How does a protein grip a helical surface where greasy side chains lie beside both acids and bases? It has to cover the nonpolar patches while leaving each charge either a partner or access to water. That is the problem posed by this site on a DUF309 domain-containing protein from Herpetosiphon, and the binder facing it is a nanobody.

Target sequence: MNEQEHWQGFITAFNEERFVDGVLQLEELWFPSRNDLYRGLIRLSVALNQLRLGIVDSPRQLLASAYDMLAPFETNQHNLDIRRIREYIQDCASLIPADLRTGQGRIDWDLVPRIQL

Starting nanobody: QVQLVESGGGLVQAGGSLRLSCAASGRTSSLKTMGWYRQAPGKQRELVAAINTRGYTDYGDFVKGRFTISRGNAKNTVYLQMNSLSVEDTAVYYCAAVNYYLWGGELFEKELFYYWGQGTQVTVSS

Backbone model:
Amino acid sequence: MNEQEHWQGFITAFNEERFVDGVLQLEELWFPSRNDLYRGLIRLSVALNQLRLGIVDSPRQLLASAYDMLAPFETNQHNLDIRRIREYIQDCASLIPADLRTGQGRIDWDLVPRIQL
Amino acid sequence: QVQLVESGGGLVQAGGSLRLSCAASGRTSSLKTMGWYRQAPGKQRELVAAINTRGYTDYGDFVKGRFTISRGNAKNTVYLQMNSLSVEDTAVYYCAAVNYYLWGGELFEKELFYYWGQGTQVTVSS
Repeated sequence: MNEQEHWQGFITAFNEERFVDGVLQLEELWFPSRNDLYRGLIRLSVALNQLRLGIVDSPRQLLASAYDMLAPFETNQHNLDIRRIREYIQDCASLIPADLRTGQGRIDWDLVPRIQL
Repeated sequence: QVQLVESGGGLVQAGGSLRLSCAASGRTSSLKTMGWYRQAPGKQRELVAAINTRGYTDYGDFVKGRFTISRGNAKNTVYLQMNSLSVEDTAVYYCAAVNYYLWGGELFEKELFYYWGQGTQVTVSS
């Protein structure tokens, strides 16, 4: 499977909310290239999967690092709208209650904003 | 859906050795990476070693060749052979697992692991 096929596999999986499958596609792109575009998208995808599973502690940190990691890629080879994705990350992060450090509270996945890439 | 159980911890003299085991049970067929983290009192949990199902391994910098991670024959078990232990190795050691390959230290971050064991205490006396 070539780089373009892995990229399309990621896009399809992400847009279908199959985040584990999408991360596995991104890892095939990340390992040979070490490109932080893919690393940032991995962190976003893992964070979204954790939110869907009801986990809130780790997603806050993953979303923050994805936000920073993606900043240099507003121009990128895939014509991905990084500015829109970074705004989406902020919207998702704003839903995580500040008092969840001890595992109190939950996020309803139905209330998390959606994005299509 | 996955449970991780550590064993093999205990008290050991400085310079000695221990072998930790972690067994995964439940829906384990999707697991791609298993590993070990440790946490000493007052410190953050830090990577000790991890191994993915394609054989790629990575170690925390403090390991310096003293520890070796390996997988068991059934692939649901990982081992940590710990040699030349010092008092600085005293910590609770946690098994961790996840559905991603995590191809090296840049992706071996505790926030990416989903499944965690209860931990096993390792105490190194001088």

All structures and binding outcomes here are computed, and none is measured. Numbering runs sequentially along each chain, not by an antibody scheme.

The target offers nonpolar residues such as Val20, Val23, Leu24, Val46 and Leu62, alongside acidic Glu27 and Glu28 and basic Arg39 and Arg43. From the nanobody's CDR2 loop, Arg54 pairs with target Glu28 and Tyr56 rests against target Phe31. Most contacts come from its CDR3 loop, which includes positions 99 to 114 and carries every change below. Each variant is built on and compared with the working design, initially the starting nanobody.

What happens when Y101L and E106D are made together? Binder Tyr101 lies against target Leu24 and has a backbone hydrogen bond with Glu27, while binder Glu106 touches target Arg39.

Prediction: Binding is expected to be far weaker, and the model cannot place the nanobody reliably. Leucine may be a poor substitute for the flat ring, but the two changes cannot be separated here.

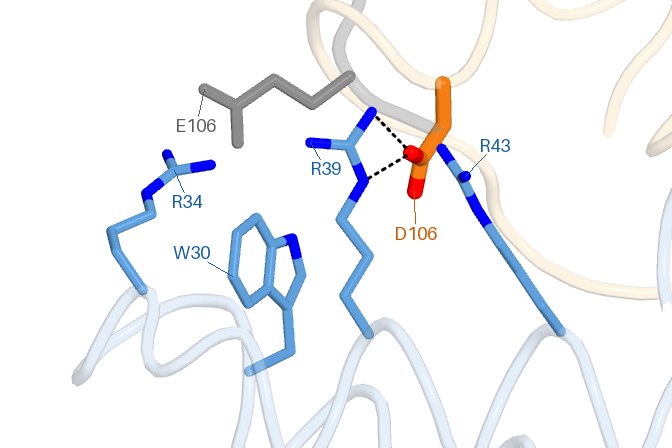
E106D near target Trp30, Arg39 and Arg43, with the old side chain gray, the new one orange and target residues blue. The close-ups each come from a single predicted structure, whose polar contacts are dashed; only those that persist from model to model count as bonds in the text.

Binder Glu109 forms salt bridges with target Arg39 and Arg43. How does E109W, trading charge for a large ring, fare?

Prediction: Predicted binding is about the same, and Glu109 stays. The nanobody shifts, with Trp109 meeting target Leu62 and the contacts around target Glu27 and Trp30 rearranging. New nonpolar contact may offset the lost salt bridges.

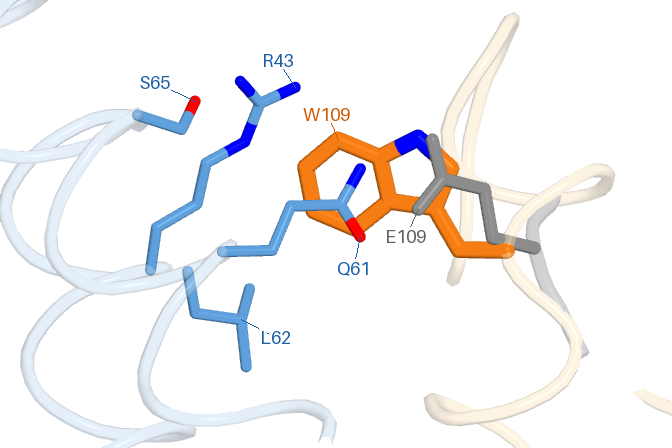
E109W near target Arg43, Gln61 and Leu62, with the old binder laid onto the new pose.

What does Y100I do, given that binder Tyr100 sits against target Val20, Val23 and Val46?

Prediction: The variant is much less likely to bind, by the model, and has no dependable placement. Isoleucine is nonpolar like the valines, but its short, branched shape probably cannot span them as tyrosine does.

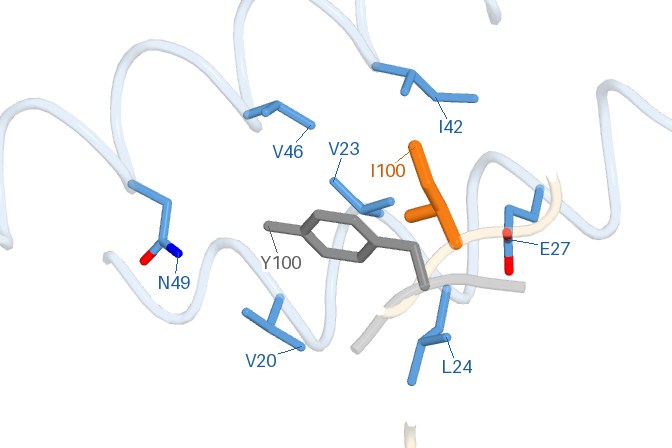
Y100I with target Val20, Val23, Leu24 and Val46.

Binder Asn99 only grazes target Val20 and Leu24. What comes of lengthening it by one carbon with N99Q?

Prediction: This is a large predicted gain, and N99Q enters the working design. Gln99 still only brushes the same residues, while binder Tyr101 now also leans on target Glu27. These small differences do not explain the size of the effect.

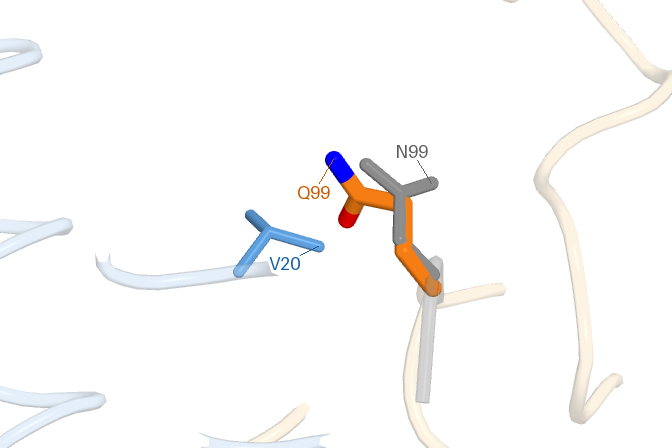
N99Q beside target Val20.

How does leucine serve in Y100L, replacing the ring that covers target Val20, Val23 and Val46?

Prediction: The change is predicted to diminish binding sharply. Leu100 touches target Val23 and Leu24 but lets go of Val20 and Val46, which suggests that matching a patch's greasiness is not enough without the reach to cover it.

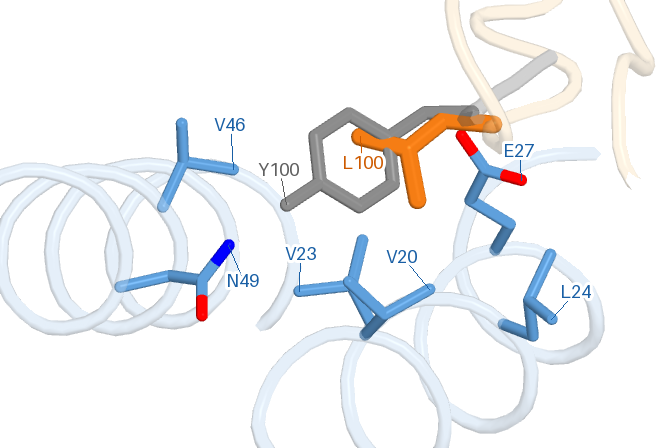
Y100L among target Val20, Val23, Leu24 and Val46.

What if Y100F removes the hydroxyl from the ring on the target's valines, while Y101N puts a small amide where tyrosine meets target Leu24 and Glu27?

Prediction: Predicted binding is far weaker. Phe100 keeps the valine contacts, and Asn101 hydrogen-bonds to target Glu27 but leaves Leu24. Uncovering that leucine may cost more than a polar bond returns, though the missing hydroxyl at position 100 could also matter.

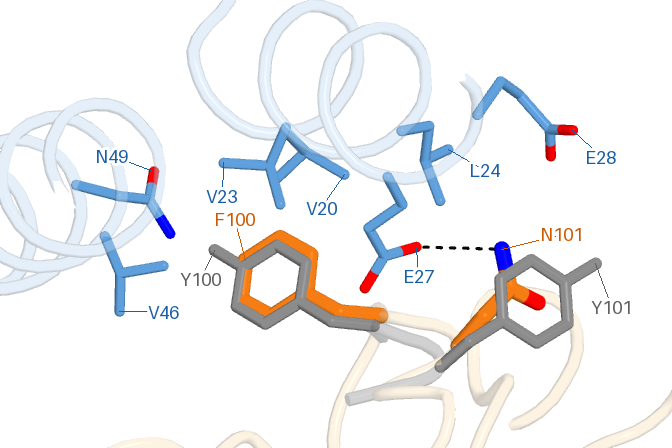
Y100F and Y101N with target Val20, Val23, Leu24, Glu27 and Val46.

Y101V shrinks the side chain lying on target Leu24 and Glu27, and L107M replaces a leucine with no consistent target contact in the working design. What is the net effect?

Prediction: A large predicted loss follows. Met107 reaches target Trp30, Arg39 and Ile42, while Val101 retains only the backbone bond with target Glu27. The lost ring is a plausible cause, although it is not tested alone.

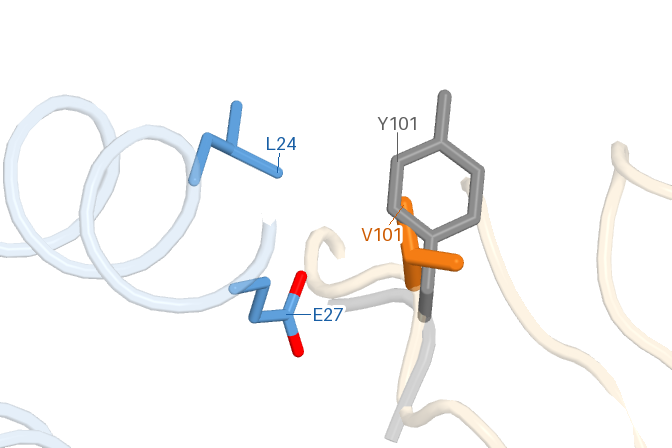
Y101V beside target Leu24 and Glu27.

Binder Tyr114 rests on target Leu53 and Ile55. How does the larger ring of Y114W suit this spot?

Prediction: The variant is expected to be a weaker binder. Trp114 keeps those contacts and adds target Asn49 and Gln50. Covering these polar amides without hydrogen-bonding to them may be unfavorable, so more contact need not mean a better fit.

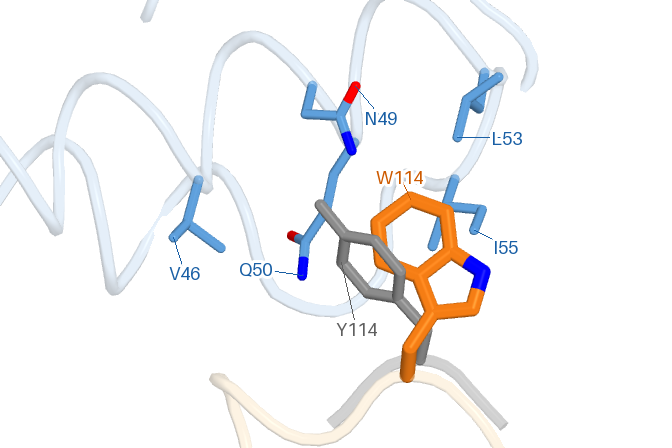
Y114W with target Asn49, Gln50, Leu53 and Ile55.

What follows when Y100N and W103L replace two aromatic residues, the first on the target's valine patch and the second against its Glu27 and Phe31?

Prediction: By the model, binding is far less likely, and no trustworthy arrangement emerges. A small polar asparagine presumably suits the valines poorly, but the share owed to Leu103 is unknown.

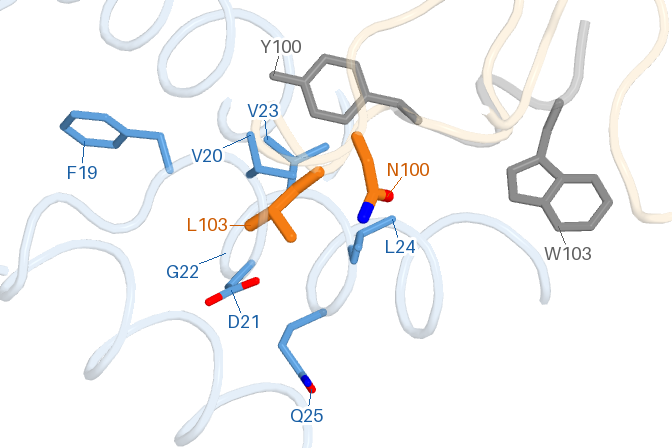
Y100N and W103L laid onto the earlier design's pose, near target Val20, Val23 and Leu24.

Binder Leu102 has a backbone hydrogen bond with target Glu27, and binder Glu106 now forms a salt bridge with target Arg39. What do L102F and E106R do together?

Prediction: They are predicted to diminish binding greatly. Phe102 preserves the backbone bond and Gln99 settles against target Val20, but Arg106 finds no lasting partner. Placing a positive charge near the target's arginines is the likelier problem, though the added bulk at 102 may contribute.

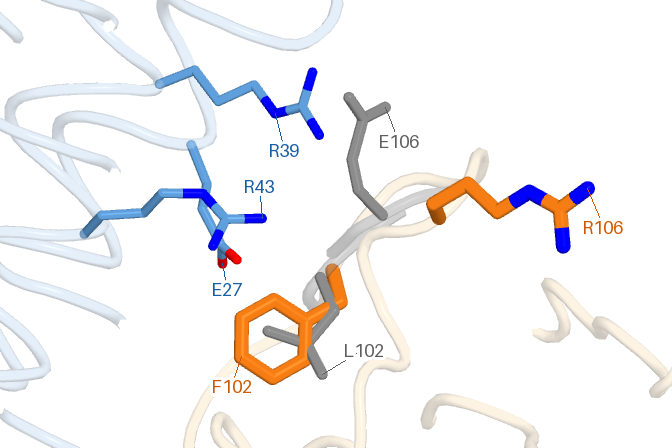
E106R and L102F with target Glu27, Arg39 and Arg43.

Suppose E106D shortens the acid paired with target Arg39, and Y114D puts another acid in place of the ring on target Leu53 and Ile55. Which way does the balance tip?

Prediction: The pair is predicted to boost binding, and both changes join the working design. Asp106 forms salt bridges with target Arg39 and Arg43. Asp114 hydrogen-bonds to target Gln50 while still touching Leu53 and Ile55. Elsewhere, Gln99 closes on target Val20, and Tyr101 eases off target Glu27 but keeps the backbone bond. Better polar pairing probably underlies the gain. Since E106D is compatible with this result, suspicion for the earlier loss falls more heavily on Y101L.

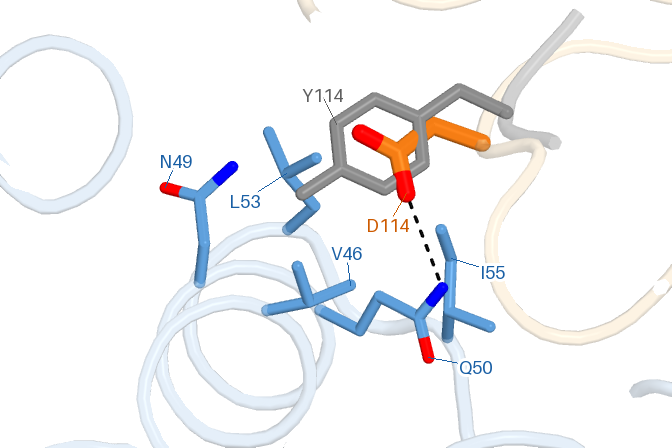
Y114D with target Gln50, Leu53 and Ile55.

Y100A cuts the side chain on the target's valines to a methyl group, and W103Y changes the ring against target Glu27 and Phe31. How does this variant compare?

Prediction: It is expected to be a much weaker binder. Tyr103 keeps the old contacts and adds a hydrogen bond to target Glu28, and binder Tyr56 and Leu107 gain contacts too. Ala100, however, merely skims the target, and the vacated valine patch probably outweighs those additions.

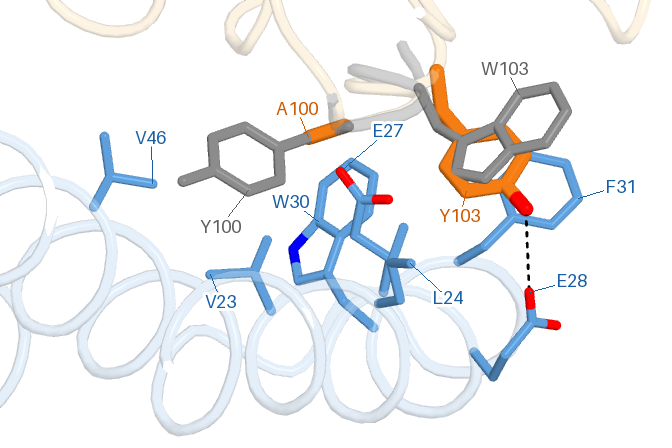
Y100A and W103Y with target Val23, Glu27, Glu28, Phe31 and Val46.

What about a flexible chain on the valine patch, Y100M, combined with G104A at a glycine that lightly brushes target Trp30 and Phe31?

Prediction: The predicted loss is large. Met100 reaches target Val23 and Val46 but misses Val20, while Ala104 gains a backbone hydrogen bond with target Arg34. Incomplete coverage may be responsible, and losing glycine could also strain the loop.

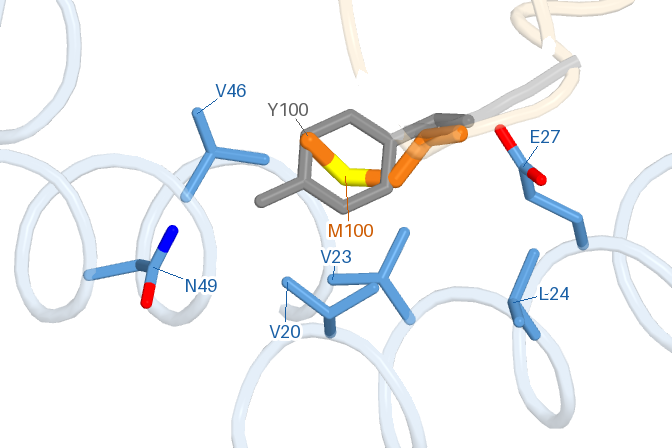
Y100M with target Val20, Val23 and Val46.

Binder Glu111 lies along target Ser58, Gln61 and Leu62 and has a backbone hydrogen bond with Gln50. What does reversing its charge with E111K do?

Prediction: Modelled binding is far weaker, with no reliable placement. Glu111 has no salt bridge to lose, so its contacts offer no simple explanation. Lysine may fit poorly or be unwelcome on a face that carries arginines.

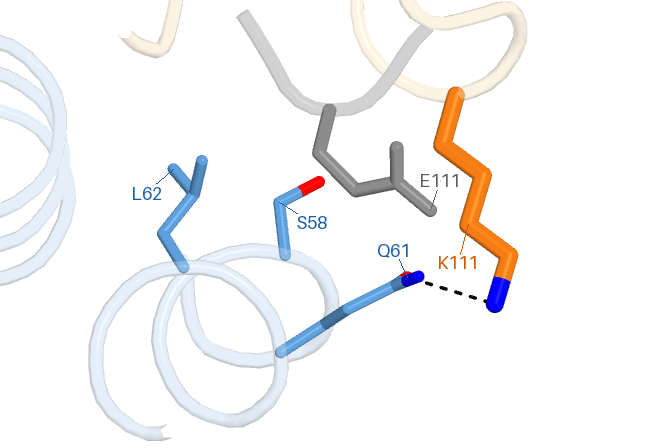
E111K with target Ser58, Gln61 and Leu62.

Q99N restores the shorter amide where glutamine touches target Val20, and W103F trims the ring on target Glu27 and Phe31. What results?

Prediction: Predicted binding is essentially unchanged, and the working design keeps Gln99 and Trp103. Asn99 draws back from target Val20, while Phe103 maintains the tryptophan's contacts. Given the earlier effect of N99Q, either phenylalanine compensates or glutamine matters less in this background.

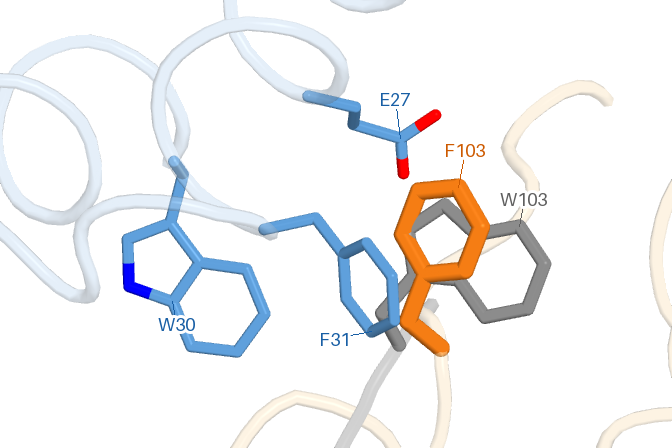
W103F with target Glu27, Trp30 and Phe31.

Binder Asp114 hydrogen-bonds to target Gln50 and touches Leu53 and Ile55. What happens when D114Y alone brings the tyrosine back?

Prediction: The variant is less likely to bind, by the model. Tyr114 keeps the nonpolar contacts and Tyr101 again leans on target Glu27, but position 114 loses its bond to Gln50. This isolates a benefit from Asp114, plausibly through that hydrogen bond.

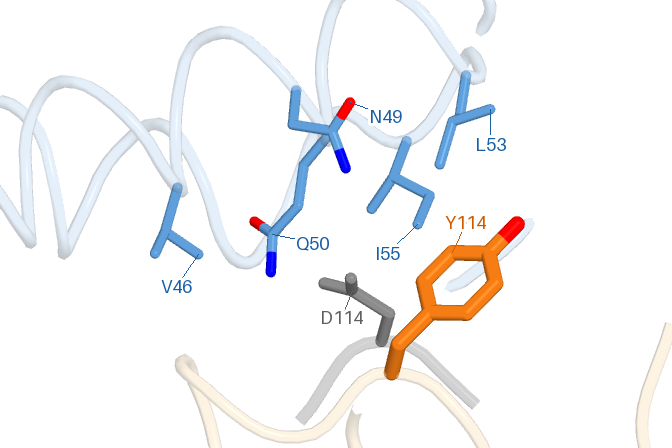
D114Y with target Gln50, Leu53 and Ile55.

How does the loop respond to L112P, at a leucine that nestles against target Val46 and Leu62?

Prediction: Predicted binding falls steeply. Pro112 makes no sustained contact with the target. Proline probably lacks the reach to bridge these nonpolar residues, and its ring may also distort the backbone.

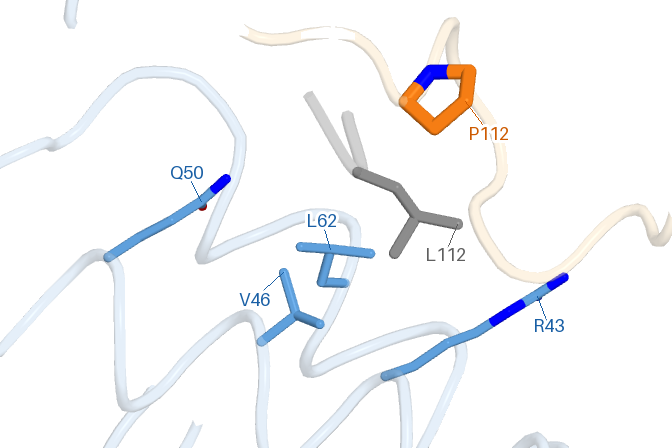
L112P with target Arg43, Val46, Gln50 and Leu62.

What is the effect of Y100F, on target Val20, Val23 and Val46, together with L112M, on target Val46 and Leu62?

Prediction: The variant is expected to be a far weaker binder. Both new side chains keep their predecessors' partners, and binder Trp103 adds a backbone hydrogen bond with target Arg34, so the contacts do not account for the loss. Tyrosine's hydroxyl, leucine's branched shape or both may matter.

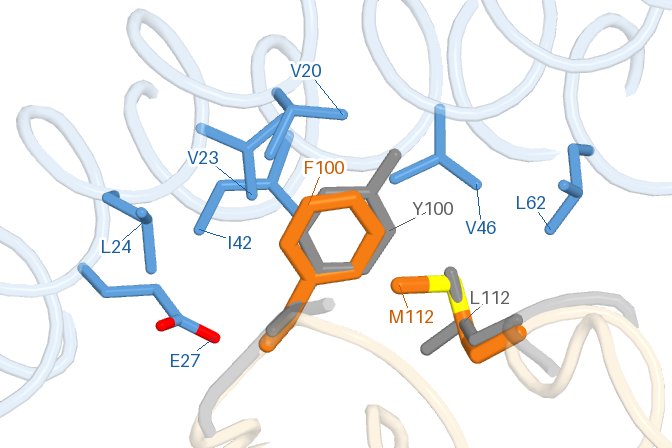
Y100F and L112M with target Val20, Val23, Val46 and Leu62.

The best design overall carries N99Q, E106D and Y114D. Its interface is modelled with confidence, and its predicted binding is far stronger than that of the starting nanobody.

Final sequence: QVQLVESGGGLVQAGGSLRLSCAASGRTSSLKTMGWYRQAPGKQRELVAAINTRGYTDYGDFVKGRFTISRGNAKNTVYLQMNSLSVEDTAVYYCAAVQYYLWGGDLFEKELFDYWGQGTQVTVSS

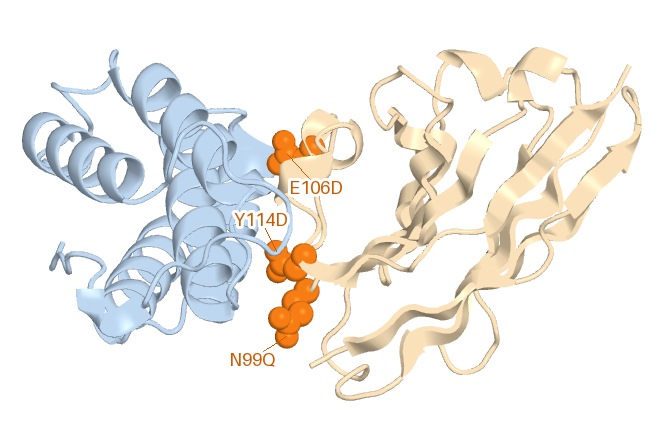
The whole final complex, with the target pale blue, the binder pale orange and the side chains that differ from the start as orange spheres.

The predictions favor a CDR3 with a closely fitted nonpolar core: Tyr100 across target Val20, Val23 and Val46, Tyr101 on target Leu24, and Leu112 against target Val46 and Leu62. Every variant replacing one of these is a large predicted loss, although Tyr101 is only changed in pairs. An aromatic ring at 103 suits target Glu27 and Phe31, with phenylalanine apparently tolerated, and glutamine is favored at 99, at least in the starting background.

Around that core, the predictions favor acids: Asp106 facing target Arg39 and Arg43, Glu111 beside target Ser58 and Gln61, and Asp114 bonding to target Gln50. Position 109 appears more forgiving. They argue against nonaromatic residues at 100, proline at 112, positive charge at 111 and probably 106, and bulky rings at 114. Extra contacts elsewhere do not rescue any variant that gives up part of the core.